Biochemist: The target is the DUF2442 domain-containing protein from Martelella sp. AD-3.

Target sequence: MVSVGRRVPRLAAVEPREGRKLFVRFDDGREKTVDLAPALESRRLYKPLREDDALFRSFRINEYRNAIEWNDALDFSAMWLEALPPSEFTNDDFHSTMERQDRSEP

Starting minibinder: GDKVLESVSKEFEYEENGVKAKAVTYVNDVETKDGKKYLEVIQDVEYNGKTKLYADVVKREKFKGVPLEEAIDILSKRMFIKFLIDLADQ

The predicted pose of the binder on its target:
Amino acid sequence: MVSVGRRVPRLAAVEPREGRKLFVRFDDGREKTVDLAPALESRRLYKPLREDDALFRSFRINEYRNAIEWNDALDFSAMWLEALPPSEFTNDDFHSTMERQDRSEP
Amino acid sequence: GDKVLESVSKEFEYEENGVKAKAVTYVNDVETKDGKKYLEVIQDVEYNGKTKLYADVVKREKFKGVPLEEAIDILSKRMFIKFLIDLADQ
Repeated sequence: MVSVGRRVPRLAAVEPREGRKLFVRFDDGREKTVDLAPALESRRLYKPLREDDALFRSFRINEYRNAIEWNDALDFSAMWLEALPPSEFTNDDFHSTMERQDRSEP
Repeated sequence: GDKVLESVSKEFEYEENGVKAKAVTYVNDVETKDGKKYLEVIQDVEYNGKTKLYADVVKREKFKGVPLEEAIDILSKRMFIKFLIDLADQ
């Protein structure tokens, strides 16, 4: 048995939702919706993704399924998607989300 | 799913261009169900009380004949360069 500390998760599906939110399904069946807005704000190079809805929605899953890509210069790793806290997708917002966001920032 | 054939991890300290940071780098030798072979590279970078996560894959053939214990040194430095570029972009 190989002891493994961390893995790169694999993407099965990614679908845009409102704003900068994405629905994400991993190869192991886990699903969540995440809000990329804070991550996109953390880097100047993501400015086009913040300002252009059509560009943001044009991503594709890359060949190794380890990231989504918009173009040769802009991508976003599956590892970062996995680390982002879930964003409630339903209209029942009375349930608190977990405040324990990992402080992992790519 | 994918099979992890070998896994190594190592701690690093980097000091470049006045930036001092600690990193933990992981390298996994992976074979997918459809026969692709690649190395997974993951790095946690700790800098100024913040932790940043980096990940990438590299075709296994680019490190043919290189033990993972040696590959991790090379790949960790390459990943840290991504951190330096990101830092400059903030």

Structural biologist: Every structure and binding outcome here is computed rather than measured.

Biochemist: What does I to L at binder position 42 do?

Structural biologist: The mutant is predicted to bind more tightly and becomes the working design. On strand 3, leucine keeps isoleucine's contacts with target R6, V8 and M79 but leaves R7, while binder Y26 loses target G5. Since contacts only disappear, a better fit of shape may be responsible.

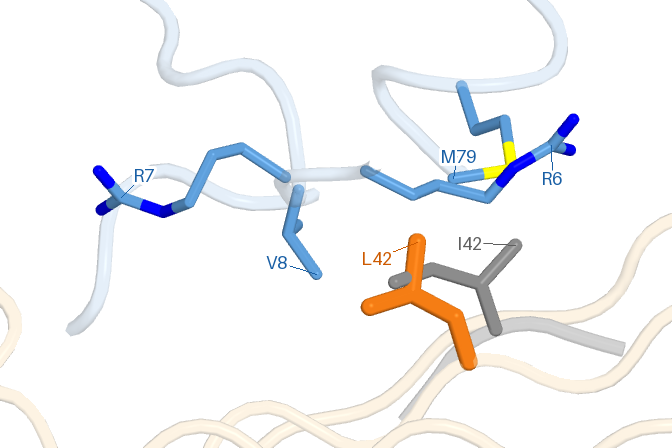
I to L at position 42 beside target R6, R7, V8 and M79, with the old side chain gray, the new orange and the target blue. Here and below, any dashes link polar atoms that lie close in one sampled model; the description keeps to bonds found in a majority of the models.

Biochemist: And V to M at position 4, E to L at 40 and D to N at 56?

Structural biologist: That comes out far behind in the prediction, with no reliable placement on the target. Binder V4 lay against target V4 and R7, while binder D56 made little contact. Leucine cannot reproduce binder E40's salt bridge to target R7 or hydrogen bond to the V8 backbone, a plausible cause.

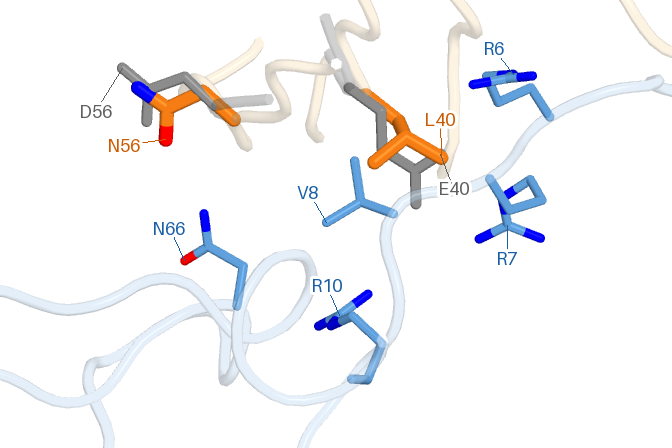
E to L at position 40 and D to N at 56, overlaid on the earlier pose near target R7, V8 and N66.

Biochemist: What about Y to E at position 26 with Y to H at 38?

Structural biologist: The pair scores above the working design, and both edits stay. On strand 2, glutamate turns simple contact with target R6 into a salt bridge. Histidine preserves tyrosine's hydrogen bond to target R10 and its packing against R10 and Y64. Binder D2 also gains a bridge to target R7. Charge pairing probably helps, though neither edit is isolated.

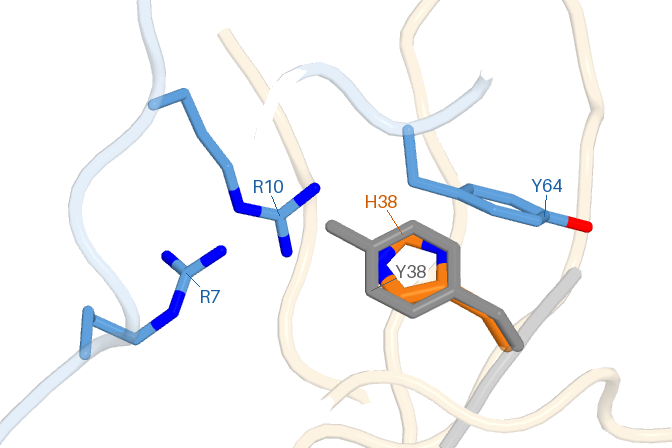
Y to H at position 38, with target R7, R10 and Y64.

Biochemist: How about E to A at position 40, L to I at 42 and T to D at 51?

Structural biologist: Predicted binding is much weaker, and the binder's placement is uncertain. Isoleucine was tolerated in the starting design, and T51 only grazed the target. Suspicion therefore falls on losing E40's bridges to target R7 and R10.

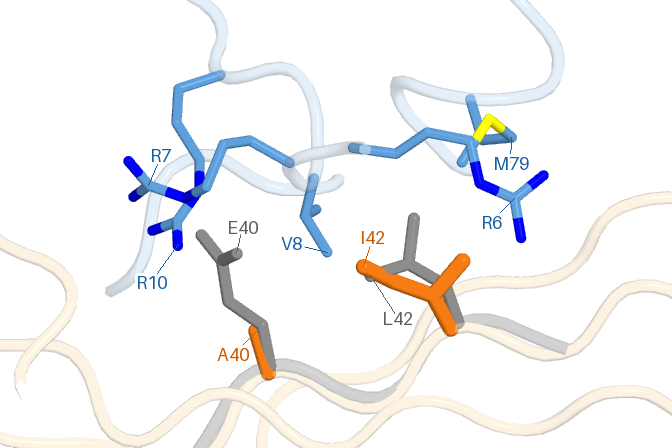
L to I at position 42 and E to A at 40, overlaid on the earlier pose near target R7, V8 and R10.

Biochemist: Take E to S at position 26 with L to Y at 42.

Structural biologist: This mutant scores far below the working design, without a dependable complex. Serine lacks the charge that paired with target R6, and tyrosine may be too bulky where leucine met R6 and V8.

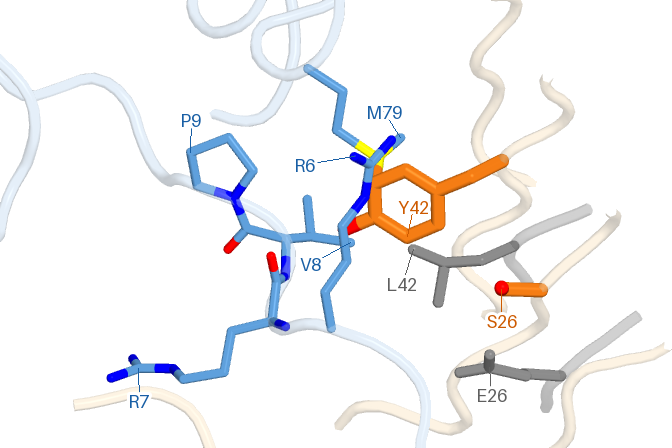
L to Y at position 42 and E to S at 26, near target R6, V8 and M79.

Biochemist: What follows from V to I at position 4 and K to F at 50?

Structural biologist: It comes out behind in the prediction. On strand 1, isoleucine keeps target R7 but loses target V4; position 50 makes no lasting contact either way. Binder E40 loses its hydrogen bond to target V8, perhaps outweighing a new one from binder Q90's backbone to target R44.

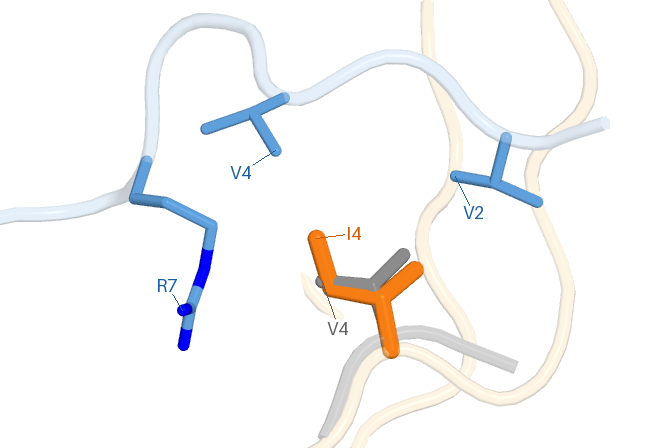
V to I at position 4, beside target V2, V4 and R7.

Biochemist: And Q to Y at position 90?

Structural biologist: It is predicted to bind much more weakly. The terminal glutamine rested against target R43 and hydrogen-bonded to E105, whereas tyrosine merely brushes R44. Binder D89 also loses its hydrogen bond to target L45's backbone, suggesting that the ring unsettles this end.

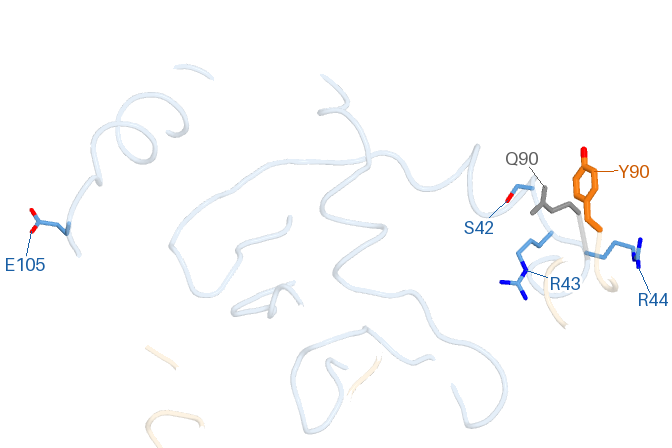
Q to Y at position 90, with target R43, R44 and E105.

Biochemist: What of L to I at position 5 and A to Q at 55?

Structural biologist: The prediction puts it far behind, with no convincing bound arrangement. Binder L5 hardly reached the target, but A55, on strand 4, sat against target V8 and M79. A longer, polar glutamine may not fit that hydrophobic spot.

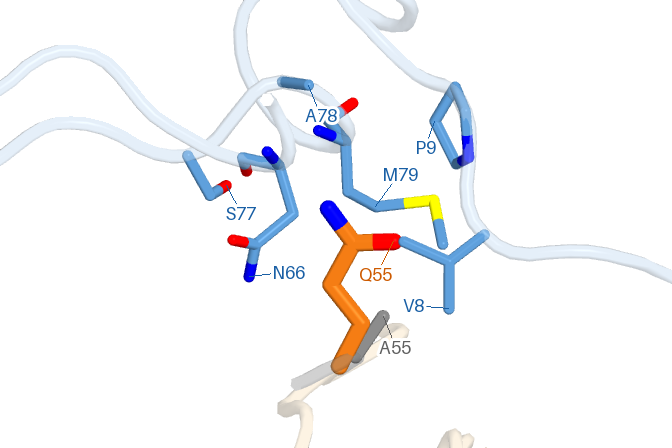
A to Q at position 55, overlaid on the earlier pose near target V8 and M79.

Biochemist: Consider D to N at positions 2 and 86, plus D to I at 89.

Structural biologist: That scores far below the working design and cannot be placed reliably. These aspartates paired with target R7, R43 and R44 respectively, and D89 also hydrogen-bonded to the backbone of target R44 and L45. Removing negative charge opposite so many arginines probably hurts, though each edit's share is unknown.

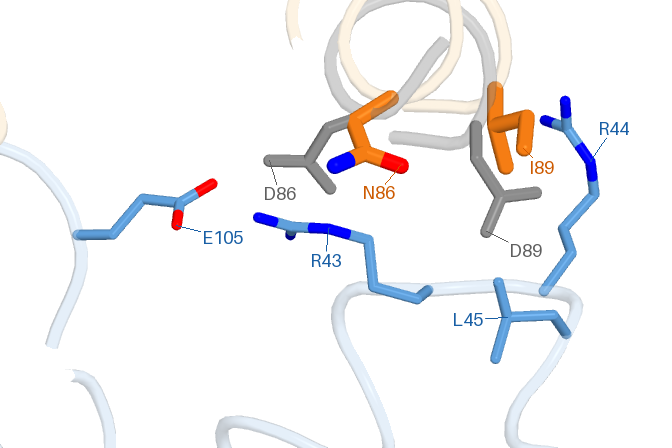
D to I at position 89 and D to N at 86, overlaid on the earlier pose near target R43, R44 and L45.

Biochemist: What does D to H at position 86 do alone?

Structural biologist: Much weaker binding is predicted, again without a trustworthy complex. This helix aspartate formed a salt bridge with target R43, which the larger, mostly neutral histidine presumably cannot replace.

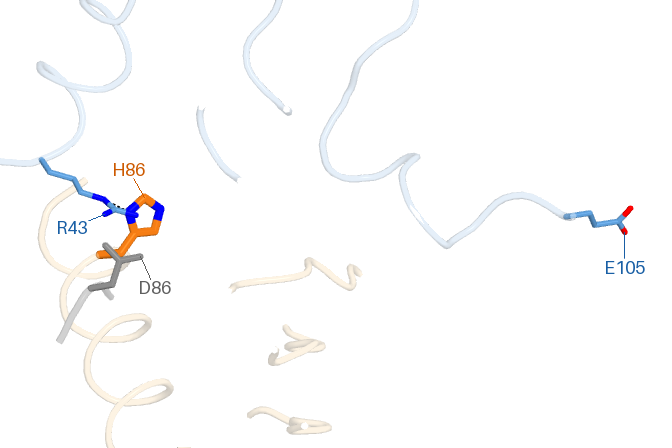
D to H at position 86, beside target R43 and E105.

Biochemist: And E to V at position 6, E to T at 40 and T to N at 51?

Structural biologist: This one lands far behind in the prediction, its placement unresolved. Binder E6 and T51 were peripheral, so the likeliest cause is short, uncharged threonine replacing the glutamate that bridged target R7 and R10.

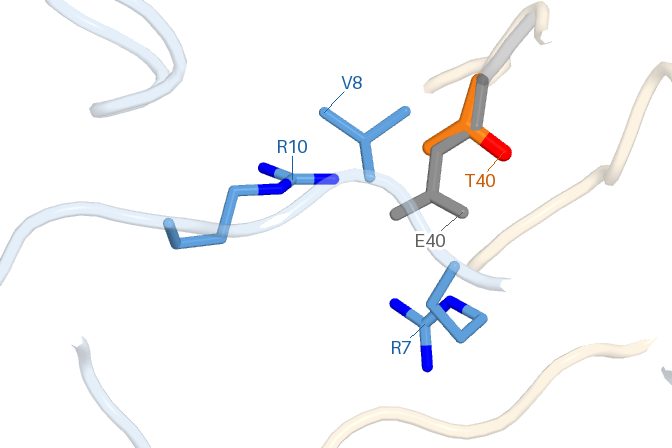
E to T at position 40, overlaid on the earlier pose near target R7, V8 and R10.

Biochemist: How do N to W at position 28, K to L at 52 and Q to Y at 90 fare?

Structural biologist: They score far below the working design, leaving no clear binding geometry. Binder N28 hydrogen-bonded to target R6's backbone, and binder K52 paired with target E105. Tyrosine at 90 was already damaging alone, so the cost of the other edits is unclear.

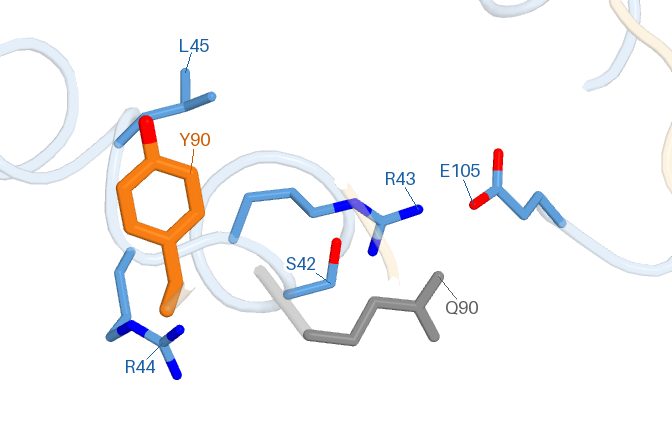
Q to Y at position 90, overlaid on the earlier pose near target R43, R44 and E105.

Biochemist: What about S to L at position 7, H to M at 38 and A to V at 55?

Structural biologist: The mutant is predicted to bind far more weakly. Position 7 stays marginal. Methionine keeps target Y64 but loses the R10 hydrogen bond, and valine keeps target M79 but loses V8. Binder E40's hydrogen bond to target V8 also goes, so the sheet may sit less snugly.

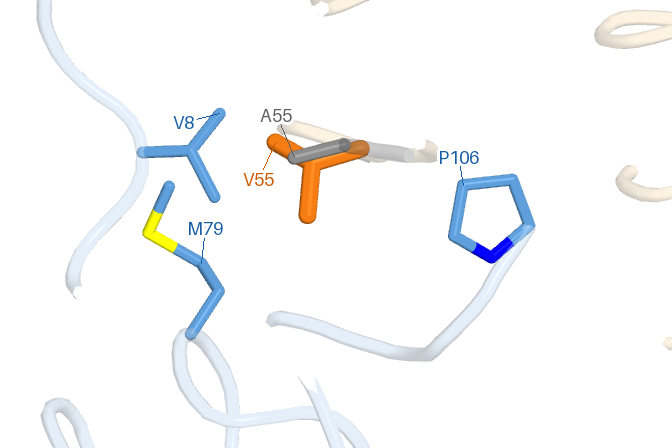
A to V at position 55, with target V8, M79 and P106.

Biochemist: And V to I at position 30 with L to F at 53?

Structural biologist: Together they come out far behind in the prediction. Position 30 still just skims target R7. Phenylalanine keeps leucine's contact with target M79 and adds R6, but binder E26 and N28 lose their bonds to that arginine, and binder V4 leaves target V4. The ring may push R6 away from its polar partners.

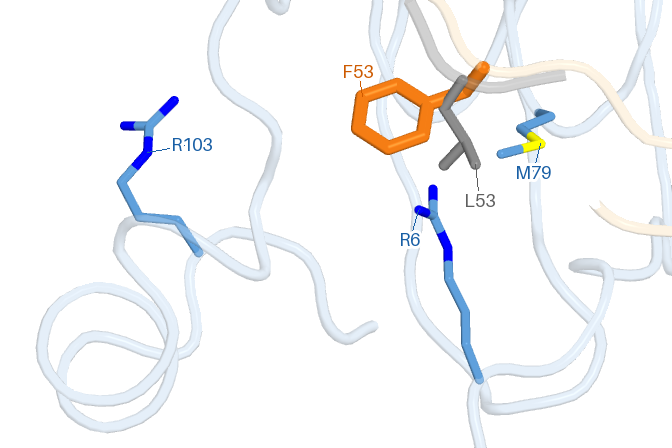
L to F at position 53, near target R6, M79 and R103.

Biochemist: What happens with E to A at position 26 and E to Q at 40?

Structural biologist: The mutant scores far below the working design, with no credible docked arrangement. Both edits remove acids, one facing target R6, the other R7 and R10. Glutamine keeps roughly glutamate's shape, which hints that charge matters, but the effects cannot be separated.

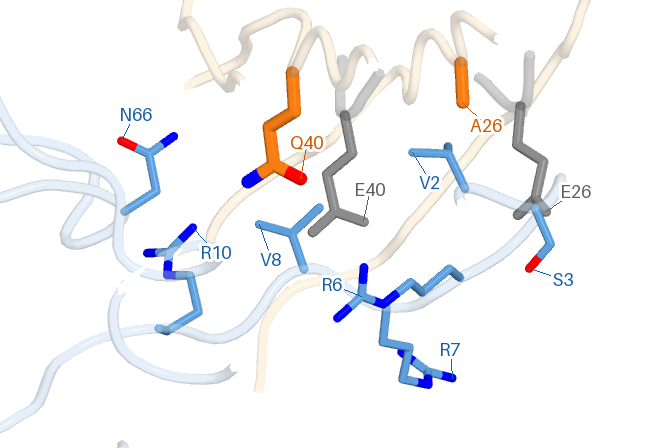
E to Q at position 40 and E to A at 26, beside target R6, R7 and R10.

Biochemist: How about K to L at position 62, A to I at 71 and I to K at 74?

Structural biologist: Tighter binding is predicted, so this becomes the working design. Loop position 62 and helix positions 71 and 74 have no persistent target contact before or after. Binder D2 and K36 lose their bridges to target R7 and E63 respectively. The contacts do not explain the gain.

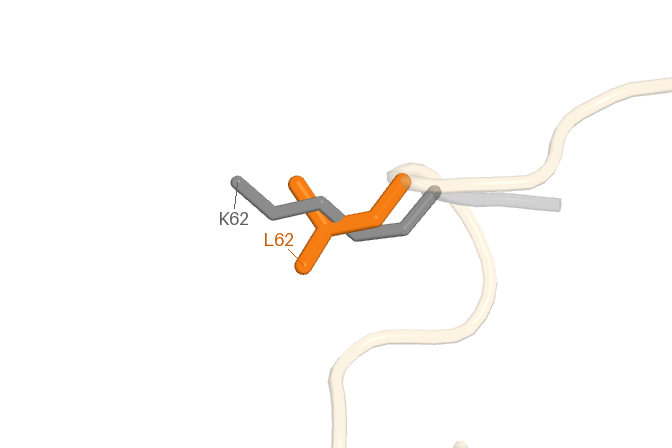
K to L at position 62, with no target residue close enough to draw.

Biochemist: Which design is best overall?

Structural biologist: That one, which carries L42, E26, H38, L62, I71 and K74 and is predicted to bind far more tightly than the start, with a confidently modelled interface.

Its sequence: GDKVLESVSKEFEYEENGVKAKAVTEVNDVETKDGKKHLEVLQDVEYNGKTKLYADVVKRELFKGVPLEEIIDKLSKRMFIKFLIDLADQ

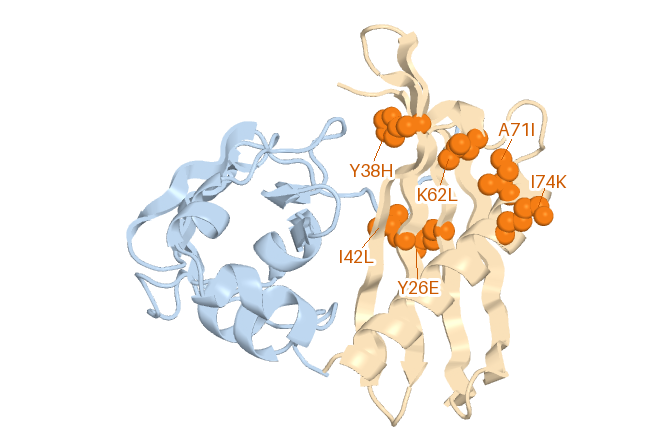
The final complex, with the target pale blue, the binder pale orange and side chains that differ from the start as orange spheres.

Biochemist: So what does this target want from a binder?

Structural biologist: The predictions favor acids facing its arginines: binder E26 and D44 at target R6, E40 at R7 and R10, D86 at R43, and D89 at R44. Binder N28, E40 and D89 add hydrogen bonds to the target's backbone, and a hydrogen-bonding ring at 38 suits target R10 and Y64.

They also favor modest hydrophobic side chains: leucine at 42 against target R6 and V8, leucine at 53 and alanine at 55 against M79, and valine at 57 against Y64. They disfavor histidine at 86 and tyrosine at 90. Replacing E40 or enlarging 42, 53 or 55 also looks best avoided, although that evidence comes only from combined edits.